# Minibinder variants against the flagellar protein FlgN

A phenylalanine, the only one in the target sequence, sits among aliphatic and charged side chains in the mostly helical binding site of FlgN, a flagellar protein from Planctomycetota. The starting binder has 75 residues and meets this site with three helices and a loop. All structures and outcomes here are computed, and none has been tested by experiment.

Target, possibly one domain of the protein: MTTTLSQRLRDLVRLLDDMHALHGELLSAVQDKIGAMRRADREGVATVIEREQALIERVQERESCRRMLMDAIGRELGMSPAAARKMNAAALAERLDRPSGARLLTAARSLREAASELAKVNRVAGRMSREIVAHLQRVFESIREVGAEPIGYAPTGTRTSSLEQRLVDAVG

Starting binder: PSPEFMEWIVEFIAFLKRRIAELEASGDDSAETRRKIRRNKSLLIDAILFKLLVDNPAFDGGPGPAGRRLNAWLN

The predicted pose of the binder on its target:
Amino acid sequence: MTTTLSQRLRDLVRLLDDMHALHGELLSAVQDKIGAMRRADREGVATVIEREQALIERVQERESCRRMLMDAIGRELGMSPAAARKMNAAALAERLDRPSGARLLTAARSLREAASELAKVNRVAGRMSREIVAHLQRVFESIREVGAEPIGYAPTGTRTSSLEQRLVDAVG
Amino acid sequence: PSPEFMEWIVEFIAFLKRRIAELEASGDDSAETRRKIRRNKSLLIDAILFKLLVDNPAFDGGPGPAGRRLNAWLN
């Protein structure tokens, strides 16, 4: 294996380890978001969302770097750009010496497990979000069903005044 | 959520803030008035949380296209 290929593979494994750590931070942030939502902590949810967005941007940057490293590794292996783009972690490991392939697969497995855990917790957060949406949509549709006709015909009876009374009636 | 619903949410938040202020200013300390305040505050929190969640790229629970590409590469 060439010195250049060896360096690029070390950089790739380091990048996967960095991404693994970022996925751990994301997992913690999503768990905090769920907790804040359960407590109805609006400020806490807003703070966590900002942290989550920053972490997502860092993951996106790392994923862009991973694609660039794969392109460079593919060139070192004499592959077309199209073939390199289709090469997943396992396919790359098969082209390496056994110690290098094993290190790559260990890093990739750890990251895959972290991503799987994040996906599970994201599904919980998603269900909670959909419950909020469903509740608000029921209120919205209830008001829309009633609001087709104005109450009376006062010359200046604005839509806002009539809407506000319907909102009071619907909400209490 | 439809564009009509999104526009309504903004107006609904404004309504709930006004309604809570009116109920709190009434000076009525009855159990019924306290229930109305709690209900309106609960809905206000829900509406604000909804808007925060929808305004962010992670609303549907993931890092988006980059996450999908990474997952495909990892298998």

Each variant changes the binder and is compared with the running best, initially the starting design.

## 1. Leu74 to Glu

Changing Leu74 to Glu leaves the ranking about the same, and the starting design stays. In helix 3, the leucine rests against target Ala108, Leu111 and Arg112, whereas glutamate only grazes Arg112. New contacts from binder Phe59 to target Ile56, Leu118 and Asn122 may offset the loss.

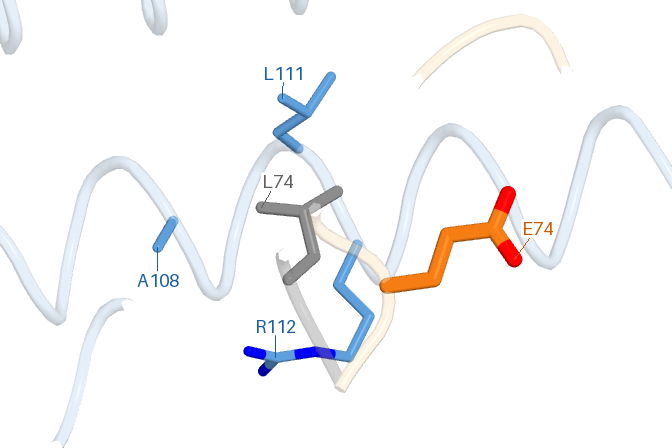
Leu74 to Glu beside target Ala108, Leu111 and Arg112, with the old side chain gray, the new one orange and target residues blue. Each close-up shows one of several predicted models, with close polar atoms joined by dashes; the text goes by what most predictions agree on, which may be fewer bonds.

## 2. Arg18 to Glu, Leu53 to Met, Asn71 to Phe

With Arg18 to Glu, Leu53 to Met and Asn71 to Phe, predicted affinity is essentially unchanged, and none is kept. Position 18 in helix 1 loses its salt bridge to target Glu164. Met53 in helix 2 retains target Ser129 but not Met37, while Phe71 in helix 3 settles against target Ala115. Gains and losses may cancel.

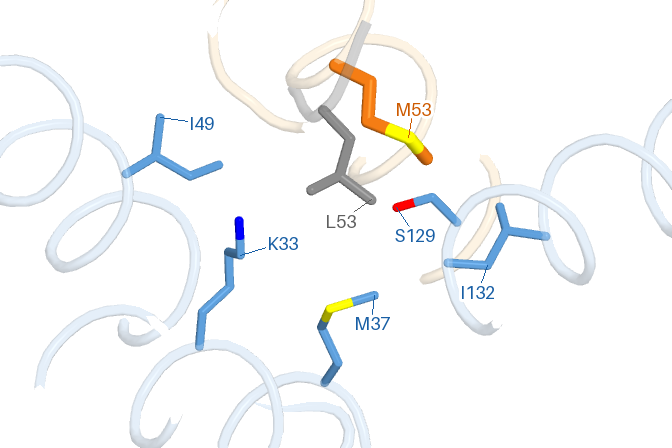
Leu53 to Met, with target Met37, Ser129 and neighbors.

## 3. Phe15 to Asp, Leu53 to Glu, Leu74 to Ala

The variant combining Phe15 to Asp, Leu53 to Glu and Leu74 to Ala ranks lower. Phe15 in helix 1 covers target Glu164, Leu167 and Val168; aspartate gives up that packing and brings a like charge near Glu164. Glu53 makes only glancing contacts, and Ala74 retains just target Ala108. Lost hydrophobic surface is a plausible cause, although no single change can be blamed.

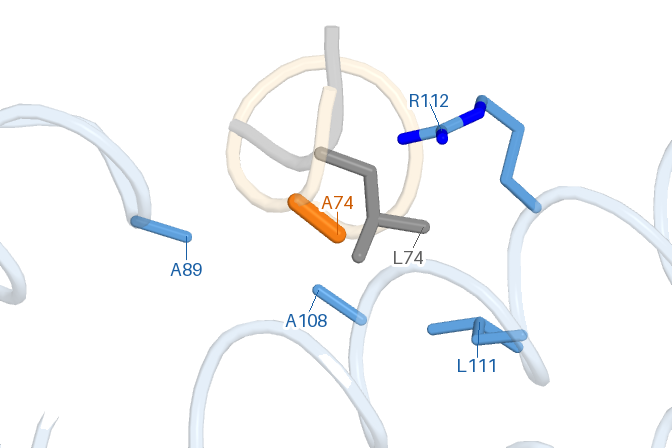
Leu74 to Ala, with target Ala108, Leu111 and Arg112.

## 4. Leu52 to Asp

When Leu52 becomes Asp, the modelled interface deteriorates. This helix 2 leucine lies against target Ala46, while aspartate merely brushes Arg42, Ala46 and Ile49. A short, charged side chain probably suits this largely nonpolar patch poorly, even with an arginine nearby.

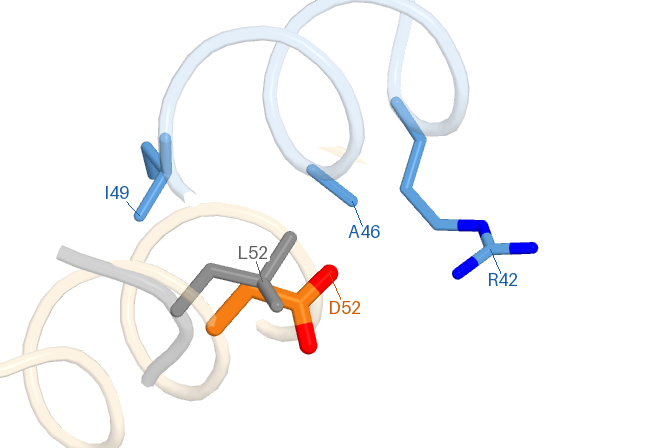
Leu52 to Asp, with target Arg42, Ala46 and Ile49.

## 5. Glu4 to Lys

Replacing Glu4 with Lys gives what is expected to be a weaker binder. Early in helix 1, the glutamate touches target Phe140 and forms a salt bridge with Arg144. Lysine finds no lasting partner, which suggests that the complementary charge matters here.

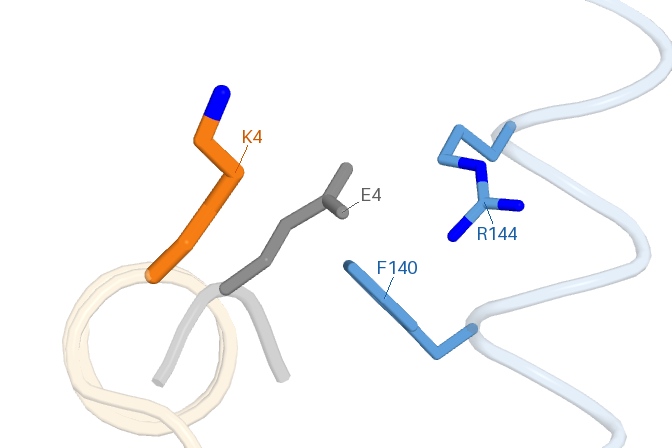
Glu4 to Lys, with target Phe140 and Arg144.

## 6. Trp8 to Phe, Phe59 to Tyr, Trp73 to Phe

Together, Trp8 to Phe, Phe59 to Tyr and Trp73 to Phe rank higher, and this variant becomes the running best. Phe8 in helix 1 keeps target Val139 and Phe140 but releases Ile143. In the loop, Tyr59 trades target Ser129 for His23, Ile56, Val59 and Leu118.

Phe73 in helix 3 remains among target Leu16, Arg66, Met70, Asn88 and Ala89, and keeps the backbone hydrogen bond to Ala89. It loses target Leu12 and the hydrogen bond to the Met87 backbone. The broader packing of Tyr59 could explain the gain, but its effect is not isolated.

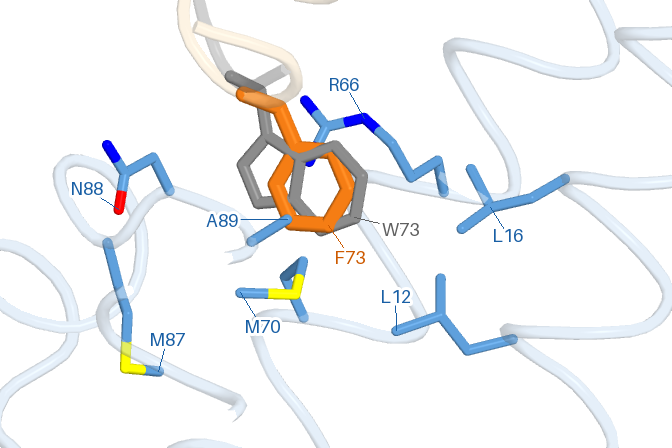
Trp73 to Phe, with target Leu16, Arg66, Met70, Ala89 and neighbors.

## 7. Leu43 to Val, Leu53 to Lys, Ala58 to Leu

On changing Leu43 to Val, Leu53 to Lys and Ala58 to Leu, predicted affinity decreases sharply. In helix 2, the shorter Val43 holds target Val171 but no longer reaches His135, and Lys53 loses target Ser129 without a replacement. Leu58 in the loop only skims the target, as alanine does. Thinner packing along helix 2 may be responsible.

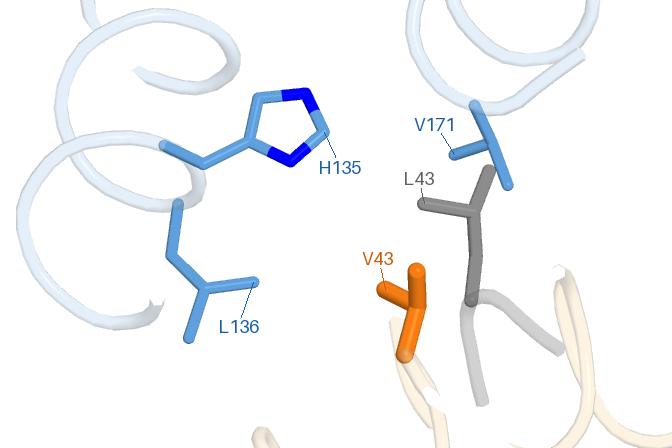
Leu43 to Val, with target His135, Leu136 and Val171.

## 8. Phe12 to Tyr

Phe12 to Tyr ranks lower. Both rings, projecting from helix 1, contact target Leu136, Val139, Leu167 and Val171, so the contacts do not explain the result. One possibility is that burying a hydroxyl among these aliphatic side chains is costly.

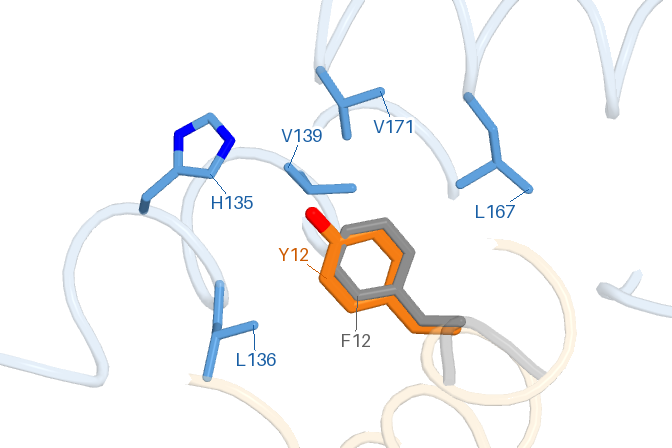
Phe12 to Tyr, with target Leu136, Val139, Leu167 and Val171.

## 9. Ala72 to Met

Substituting Met for Ala72 makes little difference to the modelled interface, and alanine stays. Either residue at this helix 3 position has only marginal contact with target Asn88, so the extra length apparently finds nothing to cover.

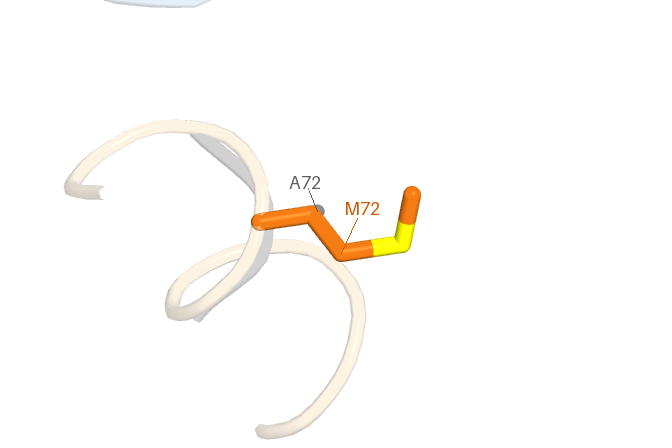
Ala72 to Met, with no target residue close enough to be drawn.

## 10. Ala58 to Pro

With Ala58 changed to Pro, the modelled interface improves, making this the running best. Alanine hovers near target Glu52, Ile56 and Asn122, whereas proline sits firmly against Asn122. Binder Leu53 also picks up target Lys33 and Met37. Proline restricts the backbone and may hold the loop in a favorable shape.

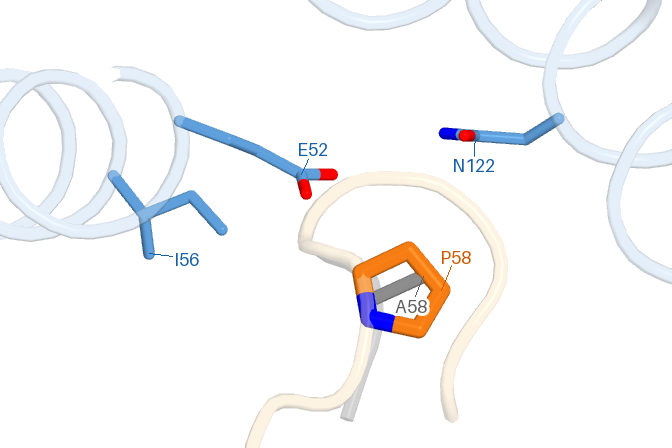
Ala58 to Pro, with target Glu52, Ile56 and Asn122.

## 11. Phe8 to Thr, Arg18 to Ala, Asn40 to Tyr

A variant carrying Phe8 to Thr, Arg18 to Ala and Asn40 to Tyr is expected to be a weaker binder. Thr8 keeps target Phe140 but loses Val139, and Ala18 cannot pair with target Glu164. Tyr40 in helix 2 forfeits a hydrogen bond to the backbone of target Gly172. Since variant 2 loses the same salt bridge without a net penalty, the other changes may matter more.

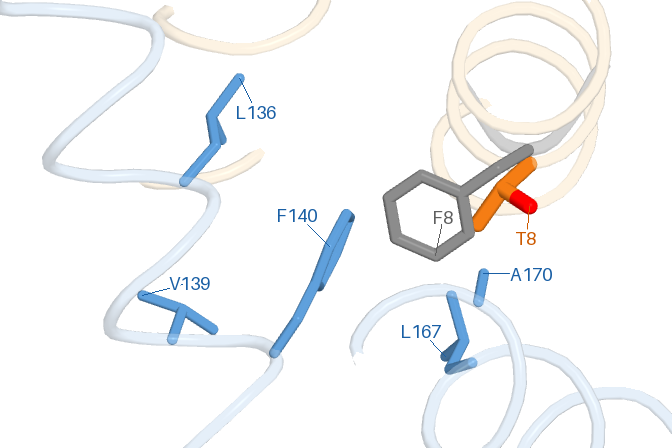
Phe8 to Thr, with target Val139, Phe140 and neighbors.

## 12. Ile9 to Lys

Changing Ile9 to Lys ranks far lower. The isoleucine in helix 1 leans on target Leu136, while lysine makes no stable contact, and neighboring binder Phe8 slips from target Val139 to Leu167. A charge probably disrupts this hydrophobic face well beyond the contact it removes.

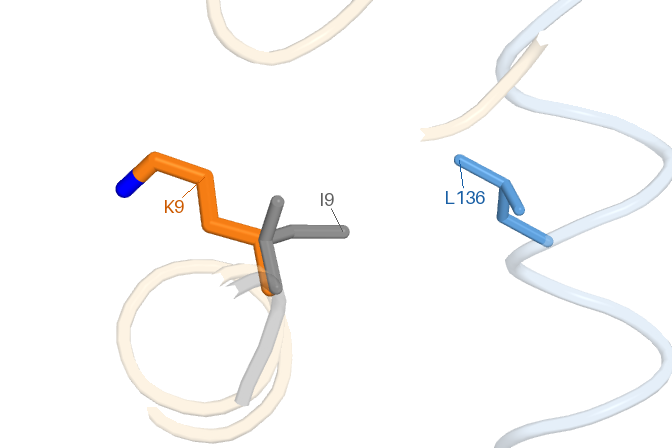
Ile9 to Lys, with target Leu136.

## 13. Phe50 to Tyr, Leu53 to Trp, Ala72 to His

Predicted affinity decreases with Phe50 to Tyr, Leu53 to Trp and Ala72 to His. Tyr50 in helix 2 adds target Leu136 to its contact with Val133. Trp53 leaves target Lys33 and Met37 for Ala125 and Gly126 and hydrogen-bonds to Ser129, while His72 bonds to the backbone of target Lys86. These contacts offer no clear explanation, but added hydrogen bonds evidently do not guarantee a gain.

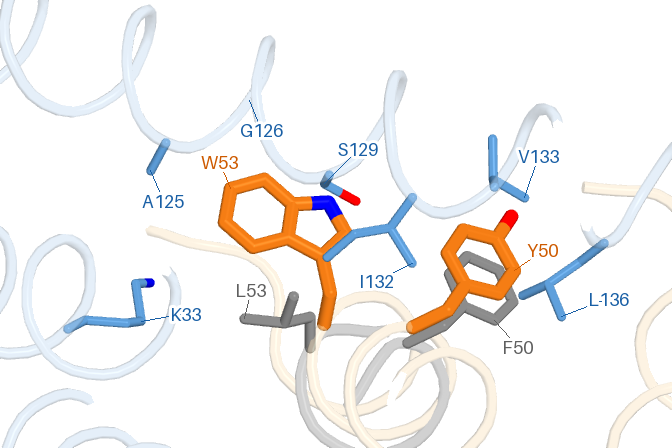
Leu53 to Trp and Phe50 to Tyr, with target Lys33, Ser129, Val133, Leu136 and neighbors.

## 14. Glu22 to Asp, Leu52 to Ala, Leu70 to Phe

After Glu22 to Asp, Leu52 to Ala and Leu70 to Phe, the modelled interface deteriorates. Neither acid at position 22 in helix 1 engages the target steadily. Ala52 loses target Ala46, as in variant 4. In helix 3, Phe70 extends from target Met19 to His23, Glu63 and Leu111, but binder Arg69 loses its salt bridge with Glu63. The losses may outweigh the wider packing.

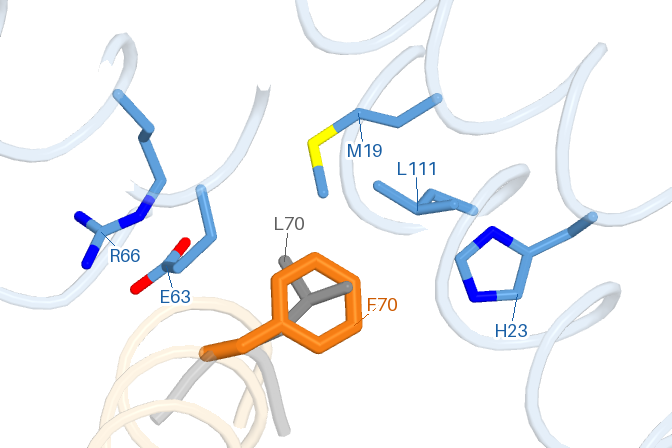
Leu70 to Phe, with target Met19, His23, Glu63 and Leu111.

## 15. Asp46 to Gly

Asp46 to Gly is expected to give a stronger binder and becomes the running best. The helix 2 aspartate abuts target Ile132, whereas glycine only lightly meets Leu136 and Phe140. Helix 1 changes partners: binder Phe5 leaves target Leu136 and gains Glu141 and Arg144, while binder Phe8 leaves Val139 and Phe140 and gains Arg144. Removing a carboxylate from hydrophobic surroundings may let the helices settle more favorably.

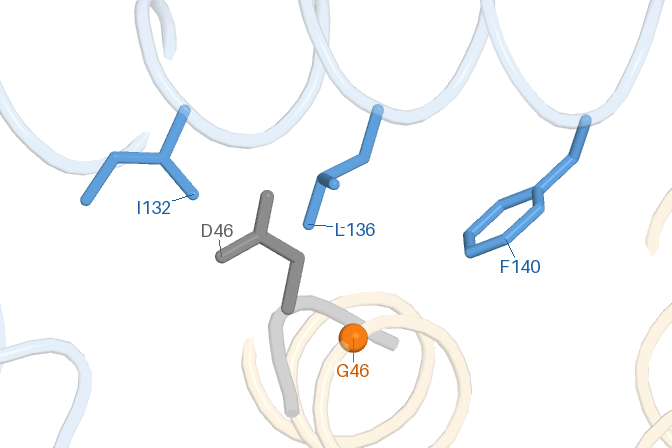
Asp46 to Gly, with target Ile132, Leu136 and Phe140.

## 16. Phe8 to Ala, Phe73 to Leu, Leu74 to Gln

The combination of Phe8 to Ala, Phe73 to Leu and Leu74 to Gln ranks lower. The binder shifts on the target. Ala8 loses target Leu167 and scarcely reaches Arg144. Leu73 leaves the pocket around target Leu16, Met70 and Ala89 for His23, Val59 and Glu63, while Gln74 makes only light contacts. Variant 1 tolerates a polar residue at 74, so the missing aromatic rings are the likelier cause.

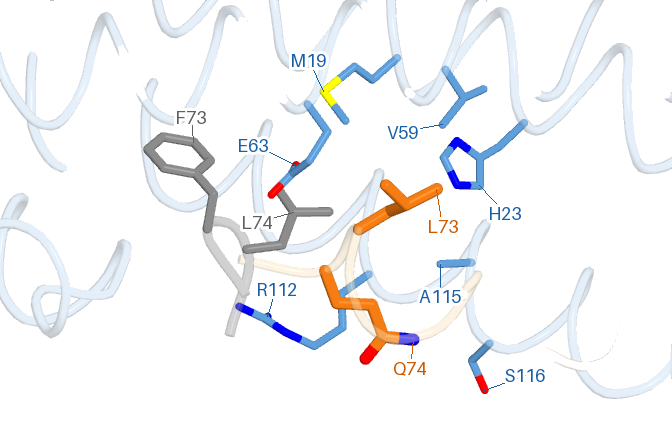
Phe73 to Leu and Leu74 to Gln, with the old binder laid onto the new pose beside target His23, Val59, Glu63, Arg112 and neighbors.

## The final design and the target's preferences

Variant 15 is the best overall and ranks far higher than the start, with a confidently predicted interface. It carries Trp8 to Phe, Asp46 to Gly, Ala58 to Pro, Phe59 to Tyr and Trp73 to Phe.

Final binder: PSPEFMEFIVEFIAFLKRRIAELEASGDDSAETRRKIRRNKSLLIGAILFKLLVDNPPYDGGPGPAGRRLNAFLN

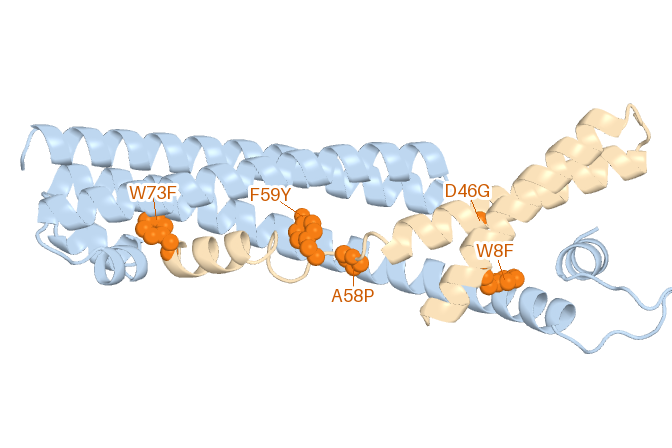
The final complex, with the target pale blue, the binder pale orange and side chains that differ from the start as orange spheres.

The predictions favor a broad hydrophobic face. Binder Phe5, Ile9, Phe12 and Phe50 gather around target Phe140, while binder Phe8, Phe12, Phe15 and Leu43 cover the patch containing target Leu167 and Val171. Binder Leu52 suits target Ala46 and Ile49, and Leu53 meets target Ile132 and Val133. An acid at binder position 4 complements target Arg144.

They also favor glycine over aspartate at binder position 46 and proline over alanine at 58. Tyr59 and an aromatic ring at 73, in the pocket by target Leu16 and Met70, are supported only in combination with other changes. Binder positions 72 and 74 appear more forgiving. The changes to avoid, according to the models, are lysine at 4 or 9, aspartate at 52 and tyrosine at 12, and, less certainly, charge at 15 or 53 and small side chains at 8.